The starting design was an antibody Fv set against the DNA-binding protein Fis of Buchnera aphidicola subsp. Schizaphis graminum.

Target sequence: MSEESMDTGFLVINTKDKQDKTVKKPLRILIKKSLENYFLHLDKSQCVSNLYQLVLSELEQPLLDIIMQHTRGNQTRAASIMGINRSTLRKKLKRYGMN

Starting design: VH: EVQLVESGGGLVQPGGSLRLSCAASGFTISDNDMNWVRQAPGKGLEWVGEIESKSLDYTTHYAESVKGRFTISRDDSKNSLYLQMNSLKTEDTAVYYCARLDEVITNGKYSDLGFDPWGQGTTVTVSS VL: DIVMTQTPLSLSVTPGQPASISCKSSQSLSYKKWPALLNWVLQKPGQSPQRLIYEASTRASGVPDRFSGSGSGTDFTLKISRVEAEDVGVYYCMQGRDLRTFGQGTKLEIK

Modelled complex:
């Protein structure tokens, strides 16, 4: 990829730069930076457990919310868009109180 | 003039198979979610299943009563929807309708306007 | 599965009088600020079903304004302000939240 184009991957807006342009970066890069910062500010008295679930819930909640709003509450269509089973979608919605 | 016409109904013995067709005119079925709904004699409407639009990779869903026995498919070259019915039971006796899910996209979001149009129906009788 | 329960199952109405049909769902059909995923369908004698109301309260094109839909959450109502002879048939509600499920139907007859 010669220009490291933002026409590939899942892109997000980077609001941190002070330049006159909005810079878009792959989501995976922003997640990595967030985790680096999390460990950087972690003090010795804090328990680091359930990190997988912590990160997963931060991703799943906005994804479920936006998809369900896009389909105006149609769970069948929402599951199809996400590429998961309807039963799986219902479990995730219940987990986050979005049912 | 958007129209749906079902065909292929008939008499079949329990355990047999039958394939129903639904020919669409006035719109392209690949761009729409398409549905089968049935009505047993003297009874109400029962949703059978759907095939979603091309943009959702033609994903199918079925009522529990027919799952594993019925298959919904389509043929783009004929603008037609099909219902393959296998392992038929007497309780599958019904008039079968095809119906288009009418949809609109507003601000990038889907809107569900219900089923329109419906076909005229084709009768399936499962009897020994 | 979401169960749709209609009442009454049969209704006899004198021409020109109002009619009201209730539909209750086992789960909410409303999501946030969006209209409820509830449809009303009419099947006239000897005919295919036809769309009547969508999104709980929006009349389909060509449906007379004597028909009105209301409700949210789990409770929905179809009203006919003045029943006419052409309104005879069976009225079904249908949910669109998780697959599709019809109510049992309400047969409307003229006295």
């Amino acid at each position: 990829m010669s220009e490291e184009s933002m026409d590939t991957g899942f892109l997000v807006i980077n609001t941190k730069d002070k330049q006159d342009k909005t810079v878009k970066k792959p989501l995976r890069i922003l997640i990595k930076k967030s985790l680096e910062n999390y460990f950087l500010h972690l003090d010795k008295s804090q328990c680091v457990s359930n990190l997988y679930q912590l990160v997963l819930s931060e991703l799943e909640q906005p994804l479920l919310d936006i998809i369900m709003q896009h389909t105006r509450g149609n769970q069948t269509r929402a599951a199809s868009i996400m590429g998961i089973n309807r039963s799986t979608l219902r479990k995730k919605l219940k987990r986050y109180g979005m049912n | 003039e958007v129209q749906l016409v079902e065909s292929g109904g008939g008499l079949v013995q329990p355990g047999g198979s039958l394939r129903l067709s639904c020919a669409a005119s006035g719109f392209t079925i690949s761009d729409n979610d398409m549905n089968w709904v049935r009505q047993a004699p003297g009874k109400g409407l029962e949703w059978v299943g759907e095939i979603e639009s091309k943009s959702l990779d033609y994903t199918t869903h079925y009522a529990e009563s027919v799952k594993g026995r019925f298959t919904i498919s389509r043929d783009d070259s004929k603008n037609s929807l099909y219902l393959q019915m296998n392992s038929l039971k007497t309780e599958d006796t019904a008039v079968y309708y095809c119906a288009r899910l009418d949809e609109v996209i507003t601000n990038g979001k889907y809107s569900d306007l219900g089923f329109d149009p419906w076909g005229q129906g084709t009768t399936v009788t499962v009897s020994s | 599965d979401i169960v749709m329960t209609q009442t009454p199952l049969s209704l006899s109405v004198t021409p020109g009088q109002p009619a009201s049909i209730s539909c209750k769902s086992s789960q909410s059909l409303s999501y946030k600020k969006w209209p409820a995923l509830l449809n009303w369908v009419l099947q006239k004698p000897g005919q295919s079903p036809q769309r009547l109301i969508y999104e709980a309260s929006t009349r389909a094109s060509g449906v007379p304004d004597r028909f009105s839909g209301s409700g949210s959450g789990t409770d929905f109502t179809l009203k006919i302000s003045r029943v006419e002879a052409e309104d005879v048939g069976v009225y079904y509600c249908m949910q669109g939240r998780d697959l599709r499920t019809f109510g049992q139907g309400t047969k409307l007859e003229i006295k």

All structures and binding effects described here came from prediction, not measurement. Binder residues are marked HC (heavy chain) or LC (light chain) and numbered sequentially along each chain; unmarked residues belong to Fis.

The Fv covered an arginine-rich helical surface and the loop from Arg72 to Asn74. HC Asp33 and HC Glu103 formed salt bridges with Arg77, LC Glu55 with Arg72, and LC Asp98 with Arg86 and Arg90. HC Tyr110 lay against His70 and Arg77, and LC Tyr31 against Met68, Gln69 and Gly73.

## Step 1: LC 32, 37 and 100

Serine went in place of LC Lys32, which paired with Asp65 and touched Gln69; lysine in place of LC Leu37, which covered Gly73 and Asn74; and leucine in place of LC Arg100, which grazed Asn74. Weaker binding was computed. LC Ser32 hydrogen-bonded to Gln69 and LC Lys37 to the backbone of Thr71 and Arg72, while LC Leu100 made no lasting contact. Lost salt bridges, to Asp65 and between LC Glu55 and Arg72, may have outweighed the gains.

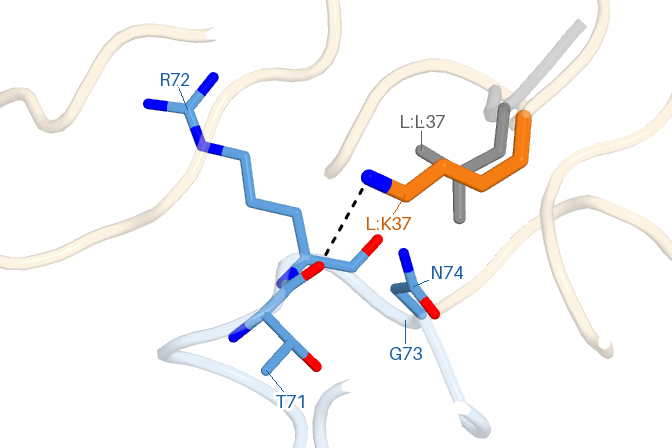
Lysine in place of LC Leu37, near Thr71 to Asn74, with the old side chain gray, the new one orange and target residues blue. Here and below, any dashes link polar atoms that lie close in one sampled model; only those that persist from model to model count as bonds in the text.

## Step 2: LC 34

Glutamine was tried in place of LC Trp34, which rested on Arg72. Predicted binding was essentially unchanged. The glutamine kept that contact and hydrogen-bonded to the Gln69 backbone, perhaps compensating for the missing ring.

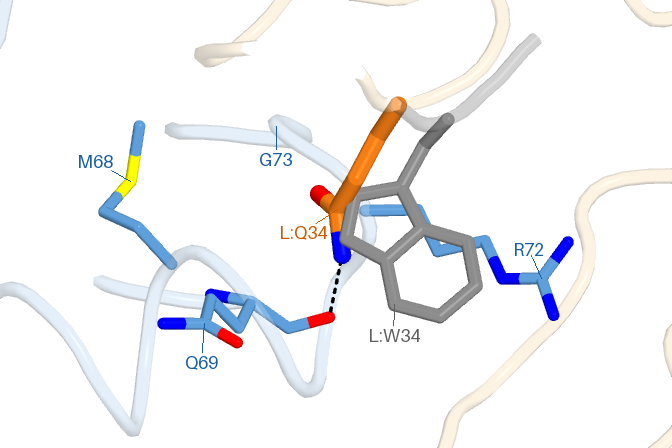
Glutamine in place of LC Trp34, near Gln69 and Arg72.

## Step 3: HC 55

Threonine went in place of HC Ser55, which had no stable contact with Fis. The swap was expected to leave an equally good binder. Threonine also stayed off the target, which probably made its extra methyl group immaterial.

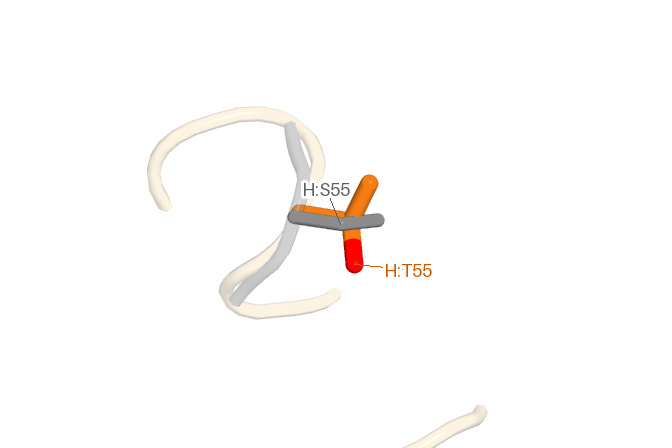
Threonine in place of HC Ser55, with no target residue close enough to draw.

## Step 4: HC 52

Threonine took the place of HC Glu52, a hydrogen-bond partner of Ser80. Estimated affinity was close to that of the best design so far. The shorter side chain only brushed Ser80, suggesting that the bond was worth little.

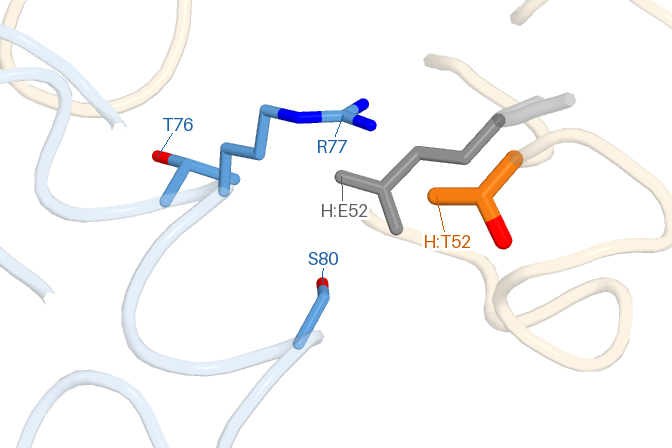
Threonine in place of HC Glu52, near Thr76, Arg77 and Ser80.

## Step 5: LC 37 and 99

Glutamate went in place of LC Leu37, over Gly73 and Asn74, and tryptophan in place of LC Leu99, which touched Arg86 and bonded to Thr76 through its backbone. Computed binding was far weaker. The Fv could not be placed reliably, so contacts offered no explanation. A buried charge or an oversized ring could have been responsible.

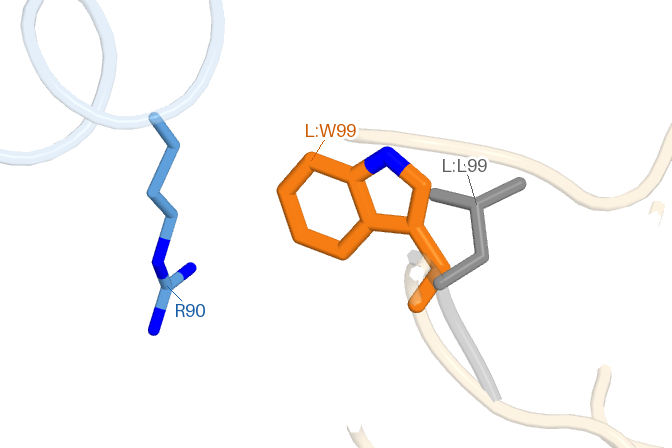
Tryptophan in place of LC Leu99, with Arg90 drawn and the old binder laid onto the new pose.

## Step 6: LC 97

Lysine went in place of LC Arg97, which lay against Gln75 and shared a backbone hydrogen bond with it. Predicted binding increased, and the mutation was carried forward. Lysine kept both interactions, while elsewhere HC Lys109 reached Gln69. The local contacts did not explain the gain.

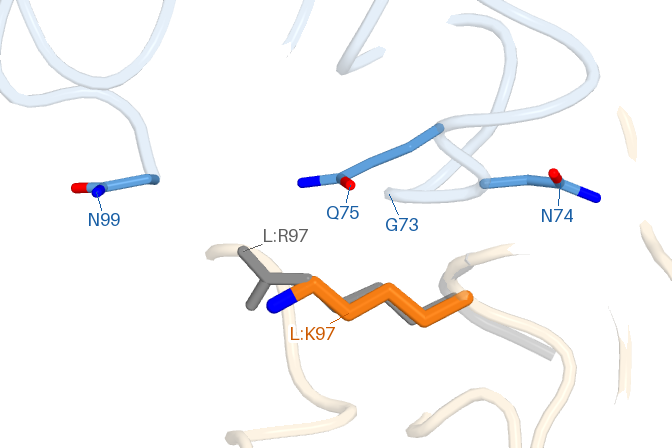
Lysine in place of LC Arg97, near Gly73, Asn74 and Gln75.

## Step 7: HC 50 and 52, LC 37

Serine went in place of HC Glu50, which grazed Thr76; glutamine in place of HC Glu52, bonded to Ser80; and threonine in place of LC Leu37, over Gly73 and Asn74. The swaps were predicted to leave a weaker binder. HC Gln52 kept the bond, HC Ser50 had no settled partner, and LC Thr37 merely brushed Arg72. Lost leucine packing was a plausible cause, though not an isolated one.

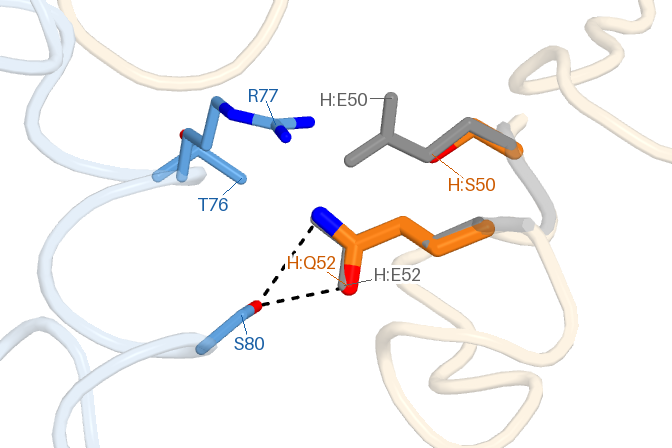
Glutamine in place of HC Glu52 and serine in place of HC Glu50, near Thr76, Arg77 and Ser80.

## Step 8: HC 33

Glutamine was tried in place of HC Asp33, which in the best design so far only skimmed Arg77. Estimated affinity stayed about level. Glutamine touched Arg77 just as lightly, while HC Glu52 left Ser80 to pair with that arginine, possibly covering for the removed charge.

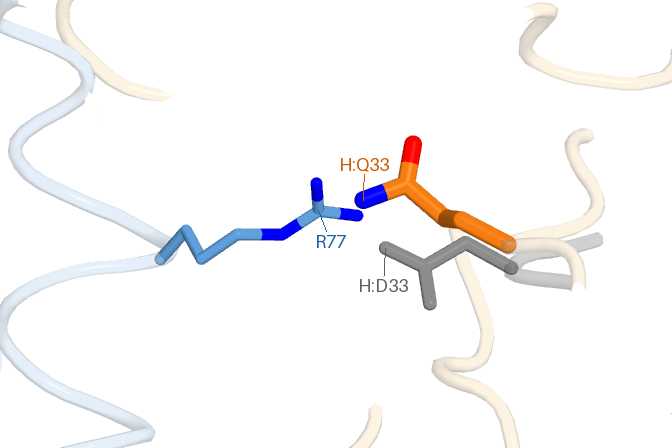
Glutamine in place of HC Asp33, beside Arg77.

## Step 9: HC 52, LC 34 and 96

Leucine went in place of HC Glu52, bonded to Ser80; tyrosine in place of LC Trp34, on Arg72; and serine in place of LC Gly96, at the edge of Asn74. Tighter binding was computed, and all three mutations were kept. LC Tyr34 lay against Arg72 and Gln69 and hydrogen-bonded to the latter, while HC Leu52 and LC Ser96 made only glancing contacts. Elsewhere, HC Ile105 met His70. A ring with a polar tip may have suited the site, but the credit could not be divided.

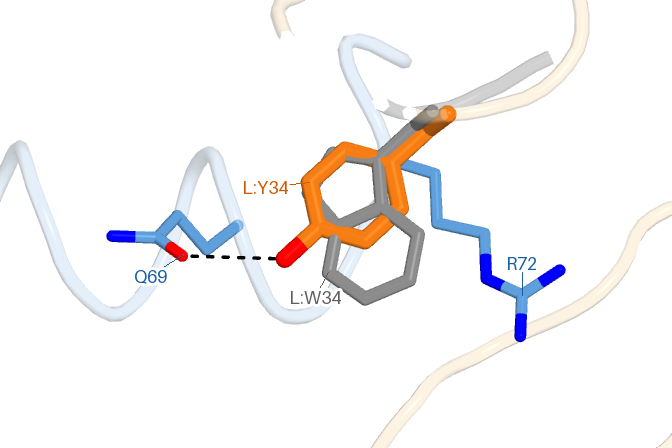
Tyrosine in place of LC Trp34, near Gln69 and Arg72.

## Step 10: LC 35 and 98

Glutamate went in place of LC Pro35, which grazed Arg72, and isoleucine in place of LC Asp98, the partner of Arg86 and Arg90. Predicted binding fell sharply. No trustworthy arrangement of the complex emerged. Depriving the arginines of their countercharge was a likely cost, although removing proline could also have loosened its loop.

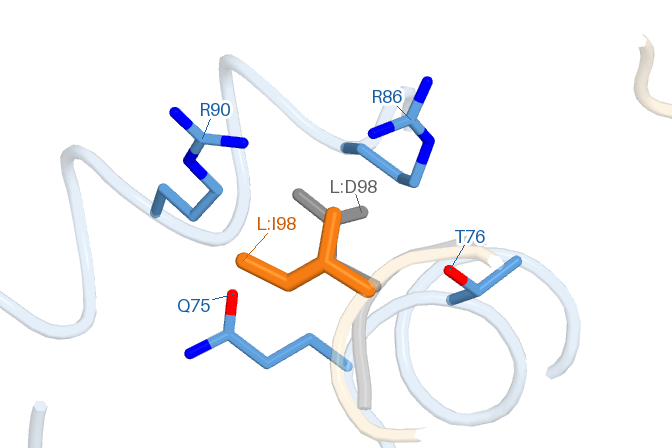
Isoleucine in place of LC Asp98, with Gln75, Thr76, Arg86 and Arg90.

## Step 11: HC 109

Tyrosine took the place of HC Lys109, which lay along Gln69 and Arg72. The swap was expected to leave a binder of similar strength. The ring kept both contacts, suggesting that the positive charge was dispensable.

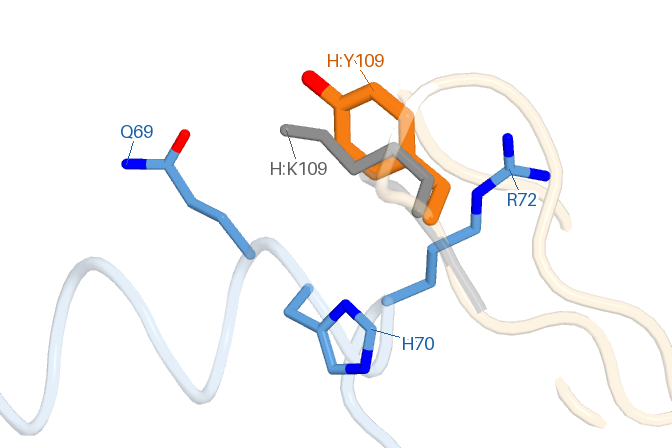
Tyrosine in place of HC Lys109, near Gln69, His70 and Arg72.

## Step 12: HC 109

Leucine was next tried in place of HC Lys109, still against Gln69 and Arg72. Estimated affinity was slightly below that of the best design so far. Leucine held Arg72 but not Gln69, so its shorter reach may have carried a small cost.

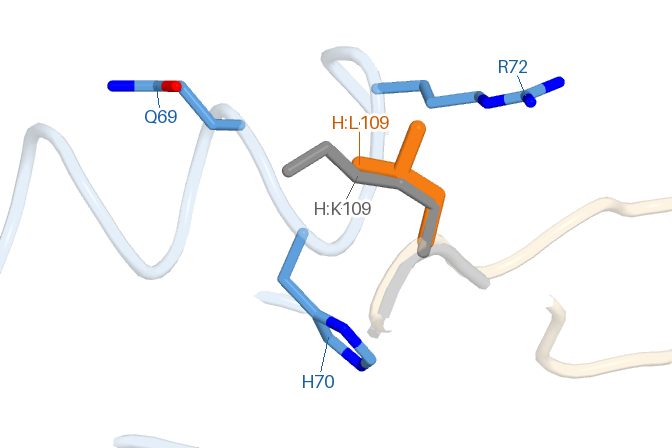
Leucine in place of HC Lys109, near Gln69, His70 and Arg72.

## Step 13: HC 57 and 111

Serine went in place of HC Asp57, which had no regular target partner, and tyrosine in place of HC Ser111, hydrogen-bonded to Arg72. Computed binding was tighter, and both mutations were carried forward. HC Ser57 remained off the target, while HC Tyr111 packed against Arg72. A broad ring against arginine plausibly offered more than the serine bond had, though neither mutation was tested alone.

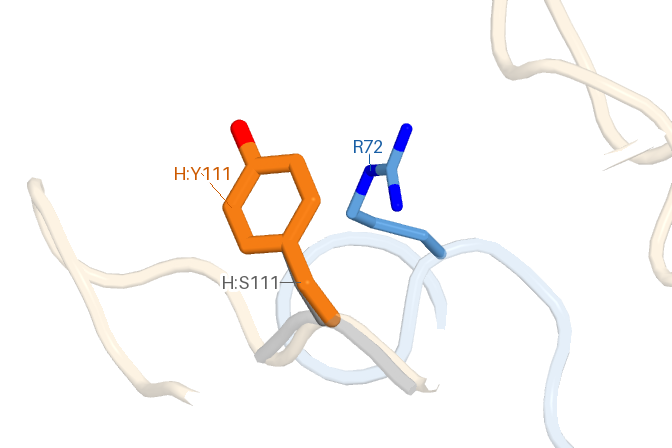
Tyrosine in place of HC Ser111, beside Arg72.

## Step 14: HC 56, LC 37

Glutamine went in place of HC Leu56, which covered Arg77, Ser80 and Ile81, and alanine in place of LC Leu37, over Gly73 and Asn74. The predicted change was a slight decrease in binding. HC Gln56 kept Arg77 and bonded to Ser80 but left Ile81, and LC Ala37 lost steady touch with the target. The new bond may have partly repaid the lost nonpolar packing.

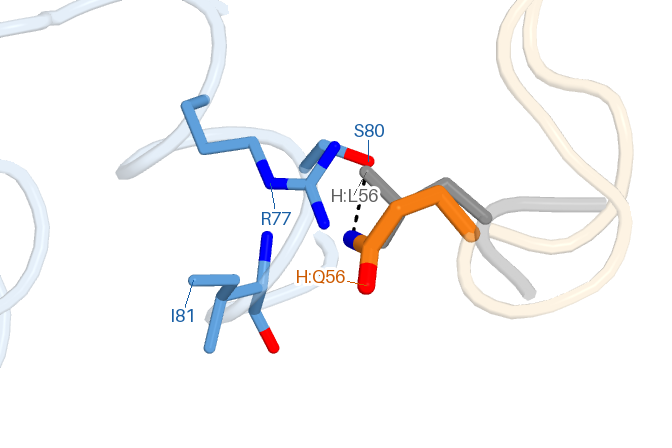
Glutamine in place of HC Leu56, near Arg77, Ser80 and Ile81.

## Step 15: HC 109, LC 34

Glycine went in place of HC Lys109, now resting on Arg72 alone, and tryptophan in place of LC Tyr34, which engaged Gln69 and Arg72. The pair was predicted to leave a weaker binder. LC Trp34 kept the packing without the Gln69 hydrogen bond. HC Gly109 made only faint contacts, and its neighbors HC Gly108 and HC Tyr110 lost interactions with His70, perhaps because the loop became more flexible.

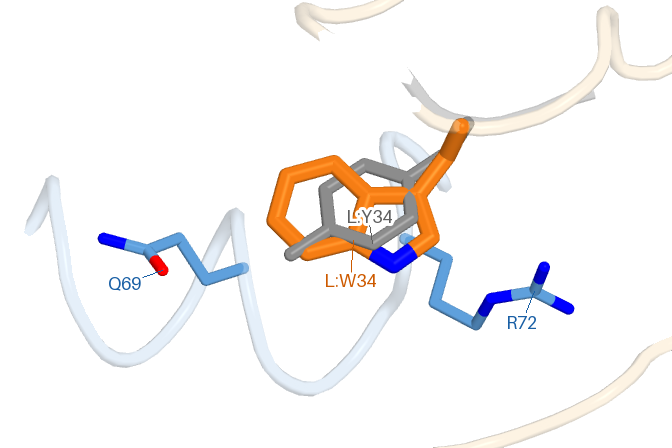
Tryptophan in place of LC Tyr34, near Gln69 and Arg72.

## Step 16: HC 109 and 111, LC 96

Leucine went in place of HC Lys109 and serine in place of HC Tyr111, both on Arg72, with glycine in place of LC Ser96, which brushed Asn74. Estimated affinity was far lower than that of the best design so far. HC Leu109 touched Gln69 and Arg72, HC Ser111 hydrogen-bonded to Arg72, and LC Gly96 stayed marginal. The salt bridge from HC Asp33 to Arg77 disappeared, as did HC packing against Thr76 and Ser80. Since the leucine alone had cost little earlier, losing the tyrosine was a reasonable but unproven explanation.

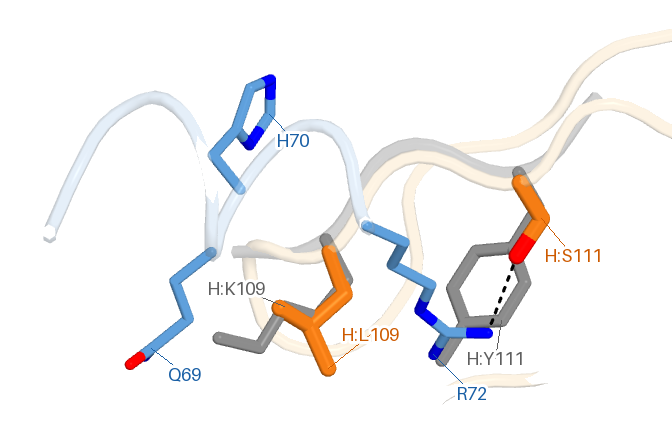
Leucine in place of HC Lys109 and serine in place of HC Tyr111, near Gln69, His70 and Arg72.

## What the predictions favored

The design from step 13 ranked highest, with predicted binding far better than that of the start. It carried HC Leu52, HC Ser57, HC Tyr111, LC Tyr34, LC Ser96 and LC Lys97, and its interface was modelled with moderate confidence.

Final design: VH: EVQLVESGGGLVQPGGSLRLSCAASGFTISDNDMNWVRQAPGKGLEWVGEILSKSLSYTTHYAESVKGRFTISRDDSKNSLYLQMNSLKTEDTAVYYCARLDEVITNGKYYDLGFDPWGQGTTVTVSS VL: DIVMTQTPLSLSVTPGQPASISCKSSQSLSYKKYPALLNWVLQKPGQSPQRLIYEASTRASGVPDRFSGSGSGTDFTLKISRVEAEDVGVYYCMQSKDLRTFGQGTKLEIK

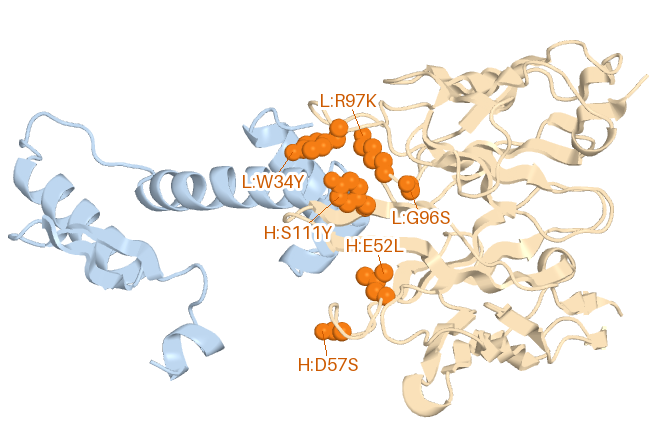
The final complex, with Fis pale blue, the binder pale orange and side chains that differ from the start as orange spheres.

The predictions favored meeting the arginines of Fis with both acids and aromatic rings. The acids were LC Asp98 for Arg86 and Arg90, HC Asp33 and HC Glu103 for Arg77, and LC Glu55 for Arg72, although HC 33 tolerated glutamine. Tyrosines at HC 111 and LC 34 packed against Arg72, each having arrived with other mutations, while those at HC 110 and LC 31 covered the adjoining surface and were never varied.

The favored designs also kept leucines at LC 37, LC 99 and HC 56, a long side chain such as lysine or tyrosine at HC 109, and backbone hydrogen bonds to His70, Gln75 and Thr76. Lysine ranked above arginine at LC 97, whereas HC 52 and HC 55 were permissive. The changes to avoid, all judged from combined mutations, were charged or smaller residues at LC 37, glycine at HC 109, a return to serine at HC 111, a bulky ring at LC 99, and loss of LC Asp98 or LC Pro35.